Client: The target is a PqqD family protein from a Candidatus Helarchaeota archaeon: MIIEDYALKPSHLGEKVGLNAAERTIFLKNEDGNVSEVLPLVYILWRKANGVNSLEDIIEYTIQRTQKKRDFVVKIVTDVFSNLKENKLIDI

The starting nanobody is: QVQLQESGGGLVQAGGSLRLSCAGSGRLIGIFAMAWFRQAPGKEREFVSSISRVDGSTVYRDSVKGRFTIARDNAANAVYLQMNSLKPEDTAVYYCAAIGLEGRIAYWGQGTQVTVSS

How does it sit?

Consultant: Every structure and outcome here is a model's prediction, plausible but never measured. Numbering is sequential along each chain, not by an antibody scheme.

In the binder's CDR1 loop, Ile29 makes backbone hydrogen bonds with target Glu37 and Leu39, while Phe32 rests on target Phe72 and Ile76. In CDR2, Arg53 and Asp55 form salt bridges with target Asp79 and Lys75. In CDR3, Leu101 packs against target Leu41 and Ile76. This design is the initial baseline for swaps in the binder.

Client: Take leucine 28 to asparagine and arginine 53 to isoleucine. Leu28 lies against target Thr25 and Glu37 through Leu39, and Arg53 pairs with Asp79. Might this mutant be expected to bind more poorly?

Consultant: Yes, far poorer binding is expected, and no reliable pose emerges. Giving up nonpolar packing and a salt bridge together may be too much.

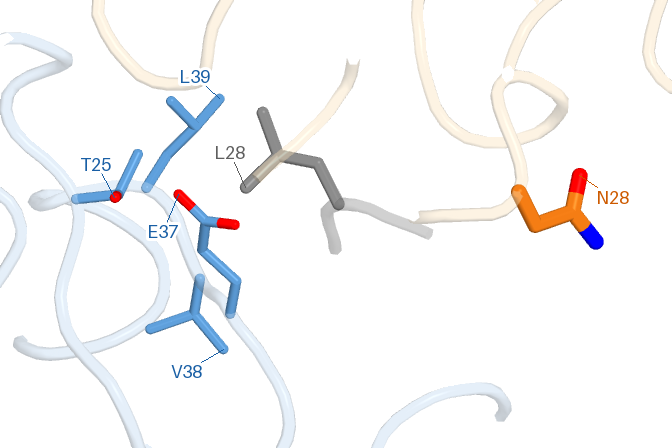
Leucine 28 to asparagine, overlaid on the earlier pose near target Thr25 and Glu37 through Leu39, with the old side chain gray, the new orange and the target blue. In every panel, a dashed line is a polar contact in that particular model; the text counts only contacts that most of the models share.

Client: Try leucine 28 to isoleucine and glutamate 102 to aspartate. Glu102 touches target Leu41 and pairs with Arg65. Say whether the predictions have this hurting or helping.

Consultant: Helping, and this becomes the baseline. Ile28 keeps to target Glu37 through Leu39, while Asp102 only grazes Thr66 and Lys68. Binder Val54 and Tyr107 gain packing, and Arg104 is no longer near target Arg24. Those shifts may outweigh the lost salt bridge.

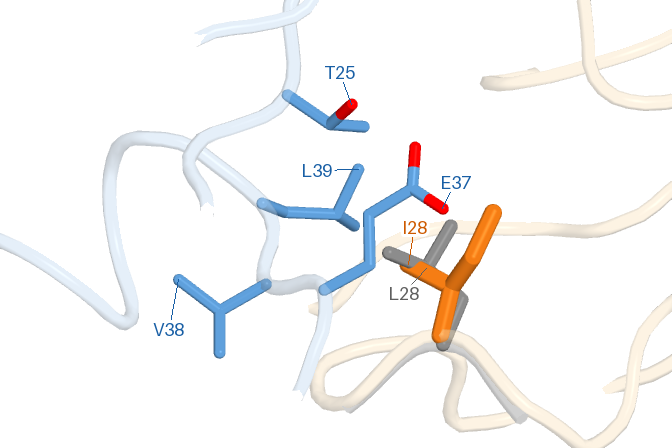
Leucine 28 to isoleucine beside target Thr25 and Glu37 through Leu39.

Client: Now glycine 30 to arginine, phenylalanine 32 to methionine, arginine 53 to tyrosine and tyrosine 107 to glutamine. Gly30 skims target Leu39, Val42 and Val80, and Tyr107 holds Glu23 and Leu39. Is the mutant predicted stronger or weaker than the baseline?

Consultant: Far weaker, with no dependable placement. One suspect is Arg30, which brings bulk and charge to a nonpolar spot.

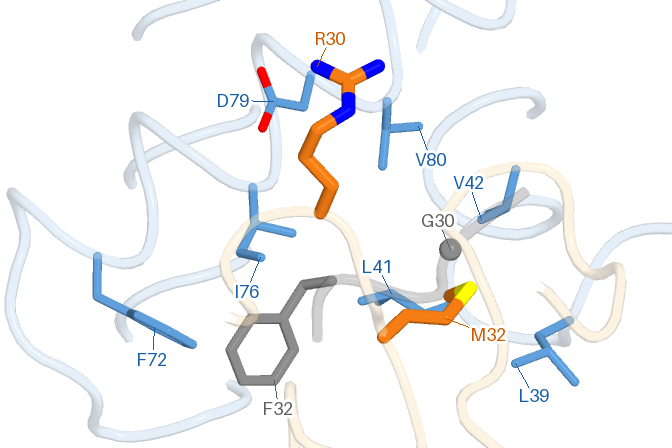
Phenylalanine 32 to methionine and glycine 30 to arginine near target Leu39, Val42, Phe72 and Ile76.

Client: Consider isoleucine 28 to leucine, valine 54 to leucine, glycine 100 to leucine and aspartate 102 to threonine. Val54 rests on target Asp79, and Gly100 brushes Leu39. What's the likely effect?

Consultant: Likely a large loss in binding. Leu28 keeps the same partners, Leu54 adds target Phe72, Leu100 presses on Leu39, and Thr102 grazes Lys68. Binder Arg104 nears target Arg24 again, but the contacts hardly explain so large a drop.

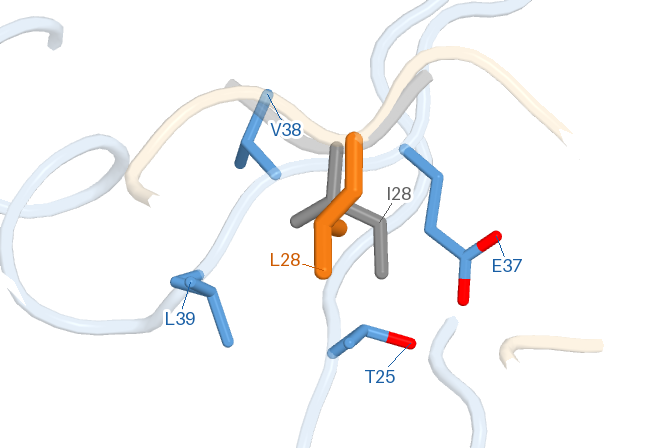
Isoleucine 28 to leucine against target Thr25 and Glu37 through Leu39.

Client: Take arginine 27 to serine, isoleucine 28 to arginine, glycine 30 to tyrosine and leucine 101 to asparagine. Arg27 brushes target Glu37, and Leu101 sits on Leu41 and Ile76. Would this be a stronger or weaker candidate?

Consultant: Much weaker, the model suggests, and it settles on no pose. Polar side chains at 28 and 101 probably suit their greasy surroundings badly, and Tyr30 may not fit.

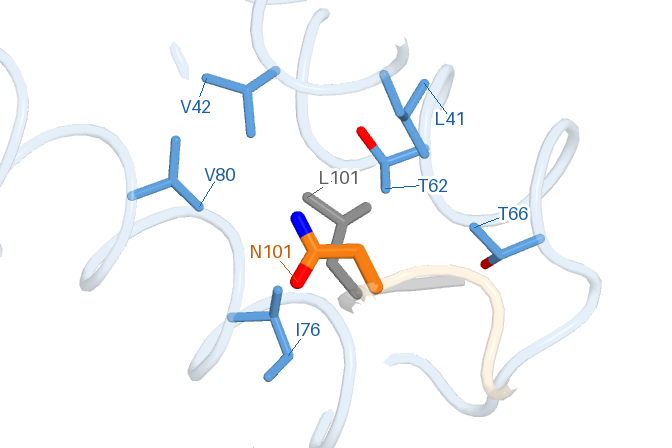
Leucine 101 to asparagine, overlaid on the earlier pose near target Leu41, Thr62 and Ile76.

Client: Try phenylalanine 32 to tyrosine, arginine 53 to tryptophan, isoleucine 99 to tyrosine and glycine 103 to serine. Ile99 has no steady partner, and Gly103 skims target Lys68. Might poorer binding be expected?

Consultant: No, binding should be similar, so the baseline stays. Tyr32 keeps target Phe72 and Ile76, the other new residues make no lasting contact, and binder Ile29 gains Val80. The salt bridge to Asp79 appears dispensable here.

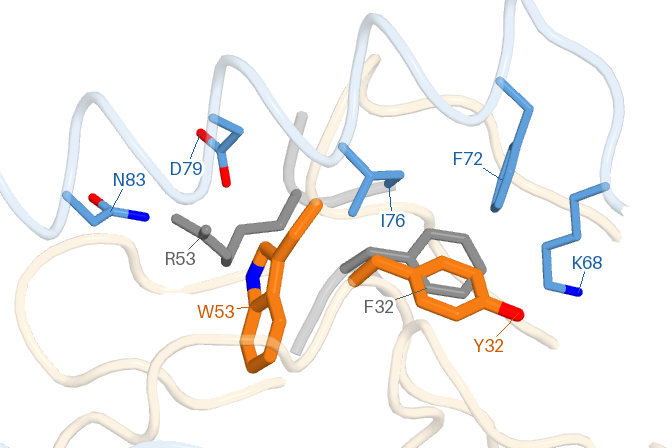
Phenylalanine 32 to tyrosine and arginine 53 to tryptophan near target Phe72, Ile76 and Asp79.

Client: Now isoleucine 31 to leucine, phenylalanine 32 to leucine, valine 54 to threonine and glycine 103 to serine. Ile31 packs against target Leu39. Does this hurt or help predicted binding?

Consultant: It hurts. Leu32 keeps its partners and Ser103 hydrogen-bonds to target Lys68, but Leu31 eases off Leu39 and Thr54 leaves Asp79. The new bond probably cannot repay the thinner packing.

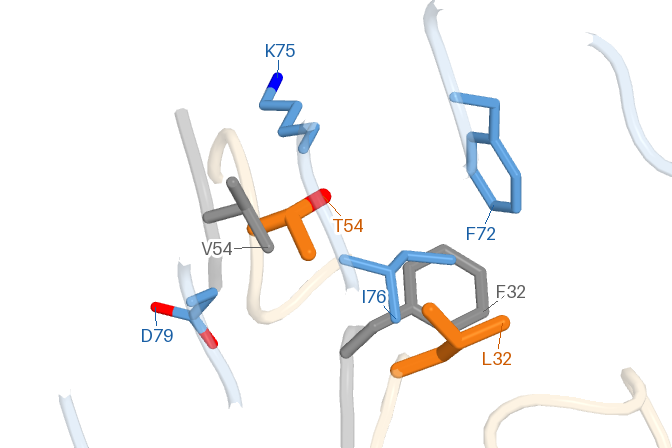
Phenylalanine 32 to leucine and valine 54 to threonine near target Phe72, Ile76 and Asp79.

Client: Consider isoleucine 28 to lysine, isoleucine 29 to arginine, arginine 53 to serine and tyrosine 107 to methionine. Ile29 nestles against target Val38, Val42, Asn83 and Leu84. Is the prediction stronger or weaker than the baseline?

Consultant: Far weaker, without a trustworthy pose. Burying a charge at 29 would be costly and might disrupt the backbone pairing.

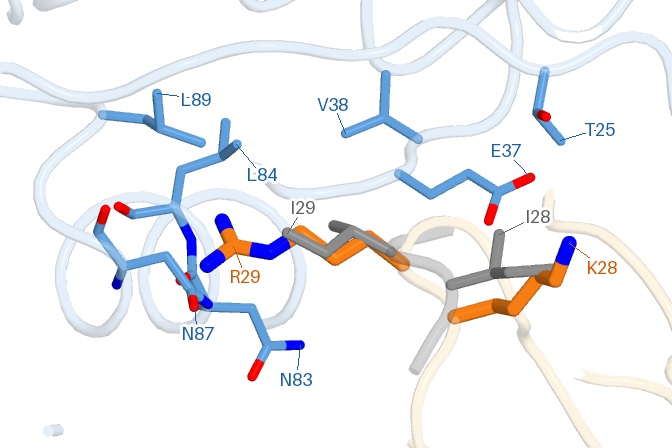
Isoleucine 29 to arginine and isoleucine 28 to lysine, overlaid on the earlier pose near target Glu37, Val38 and Leu84.

Client: What's the likely effect of just phenylalanine 32 to tyrosine, over target Phe72 and Ile76, and isoleucine 99 to tyrosine, which starts without a partner?

Consultant: Likely no real change, and the baseline holds. Tyr32 packs as before and Tyr99 stays off the target, so the ring at 32 seems to do the same job with or without a hydroxyl.

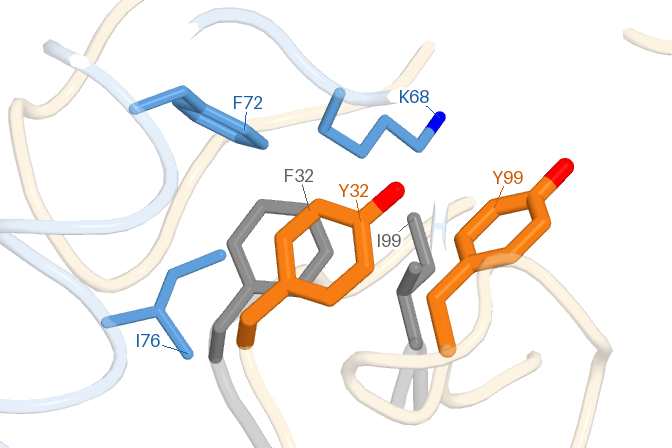
Phenylalanine 32 to tyrosine and isoleucine 99 to tyrosine, with target Lys68, Phe72 and Ile76.

Client: Take phenylalanine 32 to tyrosine, valine 54 to isoleucine, isoleucine 105 to glycine and alanine 106 to proline. Val54 meets target Asp79, Ile105 has no steady contact, and Ala106 grazes Leu39. A stronger or weaker candidate?

Consultant: Stronger in the model, and all these swaps enter the baseline. Tyr32 keeps its partners and Ile54 adds target Ile76. Binder Ile29 gains Val80 and Leu101 gains Thr62, although Arg104 nears target Arg24. Fuller packing may be the reason, with Gly105 and Pro106 perhaps reshaping the loop from outside the interface.

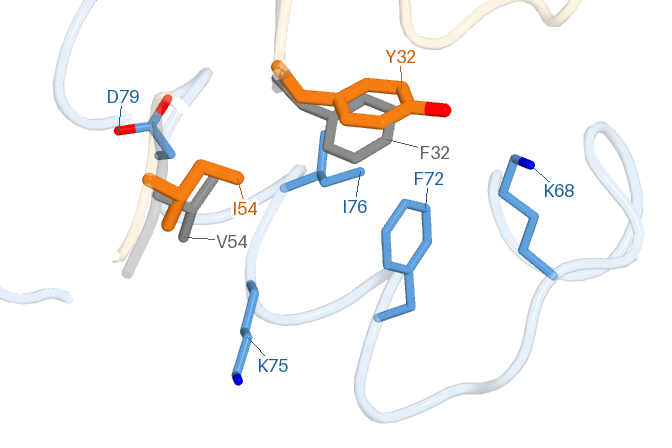
Phenylalanine 32 to tyrosine and valine 54 to isoleucine near target Phe72, Ile76 and Asp79.

Client: Try glycine 100 to tyrosine and tyrosine 107 to glycine. Gly100 skims target Leu39, while Tyr107 packs on Glu23 and Leu39 and bonds to the backbone of Glu23 and Arg24. Might this be expected to bind more poorly?

Consultant: Yes, far poorer binding is expected. Tyr100 leans on target Leu39, but Gly107 holds nothing. Binder Arg104 takes over the backbone bonds, while Ile29 and Leu101 lose their recent gains. The missing ring may matter, or bulk at 100 may displace its neighbours.

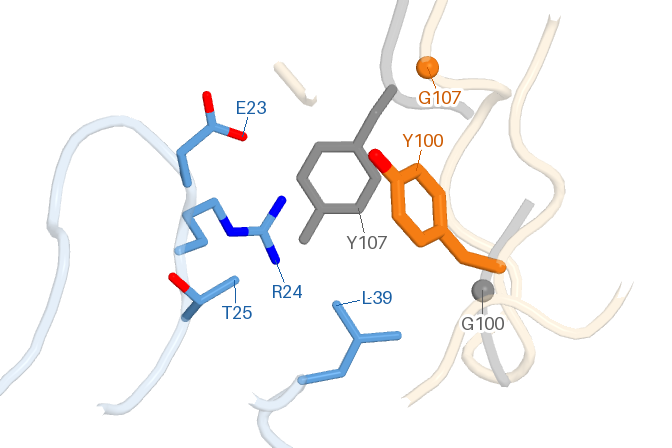
Tyrosine 107 to glycine and glycine 100 to tyrosine near target Glu23, Arg24 and Leu39.

Client: Now isoleucine 29 to tryptophan, leucine 101 to lysine, aspartate 102 to glutamine and tyrosine 107 to leucine. Leu101 contacts target Leu41, Thr62 and Ile76, and Asp102 now rests on Leu41. Does the model say this hurts or helps?

Consultant: It hurts badly, leaving no credible pose. Trp29 may be oversized, and Lys101 puts charge on a largely nonpolar patch.

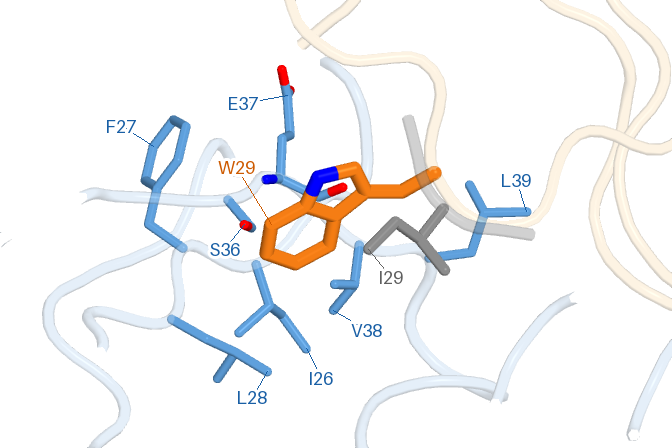
Isoleucine 29 to tryptophan, overlaid on the earlier pose near target Ile26 and Ser36 through Leu39.

Client: Consider isoleucine 99 to tyrosine, glycine 100 to serine, glycine 103 to arginine and arginine 104 to aspartate. Ile99 and Gly103 lack steady partners, Gly100 brushes target Leu39, and Arg104 lies against Arg24. Predicted stronger or weaker than the baseline?

Consultant: Far stronger, so all are carried forward. Asp104 forms a salt bridge with target Lys68, Ser100 still only brushes Leu39, and Tyr99 and Arg103 stay clear. Binder Gln1 and Gln3 gain hydrogen bonds to target Ala22 and Glu23, though Tyr107 loses its bond to Glu23, and Ile29 and Leu101 shed Val80 and Thr62. Trading repulsion for attraction at 104 is a plausible cause, but that swap is not isolated.

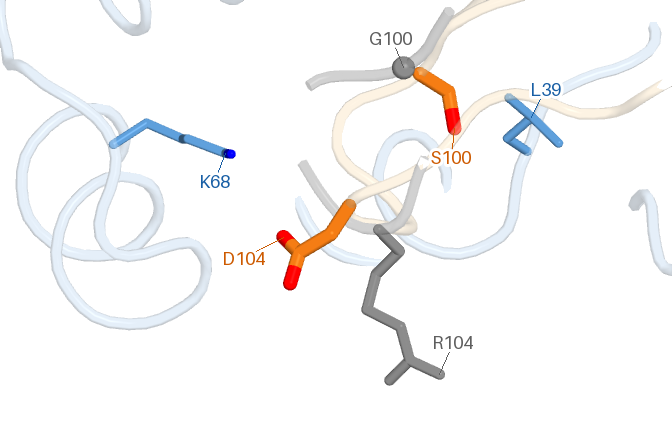
Arginine 104 to aspartate and glycine 100 to serine near target Leu39 and Lys68, with the old binder overlaid on the new pose.

Client: Take arginine 27 to leucine, isoleucine 29 to phenylalanine, isoleucine 54 to phenylalanine and leucine 101 to isoleucine. Ile54 now spans target Lys75, Ile76 and Asp79, and Leu101 meets Leu41, Phe72 and Ile76. What's the likely effect?

Consultant: Likely a large loss, with no convincing placement. Every new side chain is nonpolar, so shape may matter as much as greasiness.

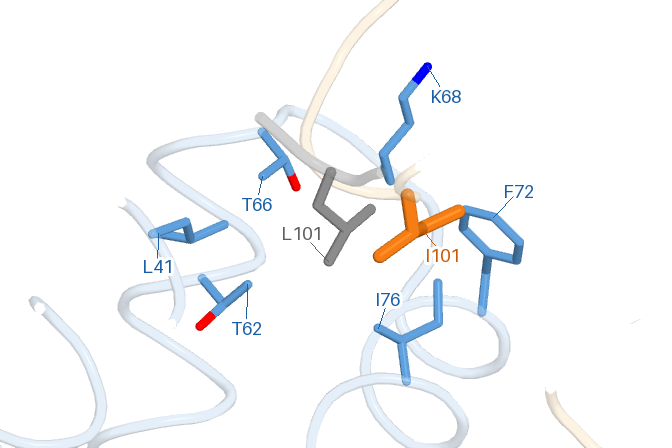
Leucine 101 to isoleucine, overlaid on the earlier pose near target Leu41, Phe72 and Ile76.

Client: Try glycine 30 to phenylalanine and aspartate 102 to tryptophan. Gly30 skims target Leu39 and Val42, and Asp102 rests on Leu41 and bonds to its backbone. Would this be a stronger or weaker candidate?

Consultant: Much weaker, the prediction suggests, and the pose is uncertain. There is probably no room for a ring at one or both sites.

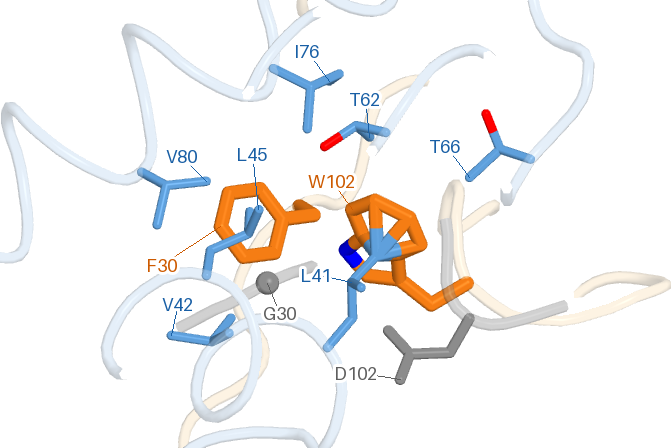
Aspartate 102 to tryptophan and glycine 30 to phenylalanine near target Leu41, Val42 and Val80.

Client: Now arginine 53 to tryptophan, isoleucine 54 to valine, serine 57 to arginine and aspartate 102 to glutamate. Arg53 still pairs with target Asp79, and Ser57 has no partner. Might poorer binding be expected?

Consultant: No, it should be similar, and the baseline stays. Glu102 keeps the hold on target Leu41, Trp53 grazes Asp79, Val54 loses Ile76, and Arg57 makes no steady contact. Binder Leu101 leaves Leu41, but Asp55 pairs with target Lys75, which may compensate.

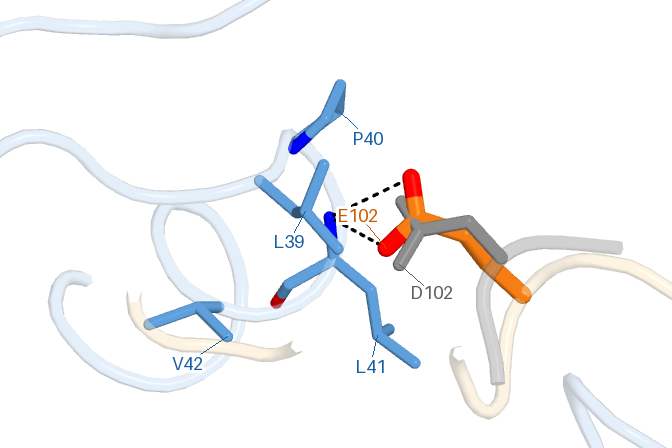
Aspartate 102 to glutamate beside target Leu39 through Val42.

Client: Consider isoleucine 28 to methionine, isoleucine 29 to arginine, arginine 53 to threonine and leucine 101 to proline. Ile28 touches target Thr25, Glu37 and Leu39, and Ile29 packs on Val38, Val42 and Asn83. Does this hurt or help predicted binding?

Consultant: It hurts greatly, and no firm pose appears. Arg29 again brings charge to a nonpolar site, and Pro101 could distort its loop.

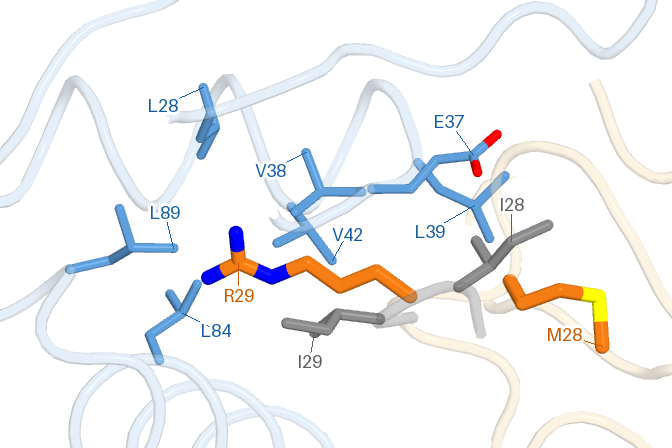
Isoleucine 29 to arginine and isoleucine 28 to methionine, overlaid on the earlier pose near target Glu37, Val38 and Leu39.

Client: Which design comes out best?

Consultant: The baseline that introduces Asp104, predicted to bind far better than the start, with a confidently modelled interface: QVQLQESGGGLVQAGGSLRLSCAGSGRIIGIYAMAWFRQAPGKEREFVSSISRIDGSTVYRDSVKGRFTIARDNAANAVYLQMNSLKPEDTAVYYCAAYSLDRDGPYWGQGTQVTVSS

It carries Ile28, Tyr32, Ile54, Tyr99, Ser100, Asp102, Arg103, Asp104, Gly105 and Pro106.

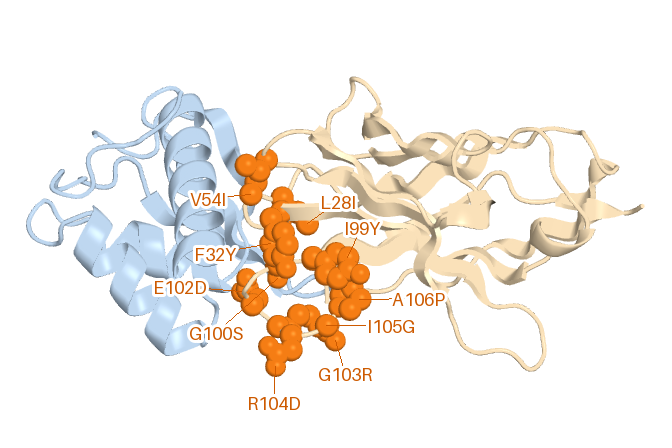
The final complex, with the target pale blue, the binder pale orange and side chains differing from the start as orange spheres.

Client: What does this target want from a binder?

Consultant: The predictions favor a close-fitting nonpolar core. Binder Ile29 pairs its backbone with target Glu37 and Leu39, flanked by Ile28 and Ile31. Leu101 covers target Leu41, Phe72 and Ile76, with phenylalanine or tyrosine at 32 alongside and isoleucine or valine at 54 by Asp79. At the rim, they favor an acid at 102 by the backbone of target Leu41, aspartate at 104 facing Lys68, and keeping Tyr107. Arg53 appears more negotiable.

They disfavor bulk at 30 and 100, polar or charged residues at 28, and replacing Ile29 or Leu101. Because these swaps always come in groups, each preference remains an inference.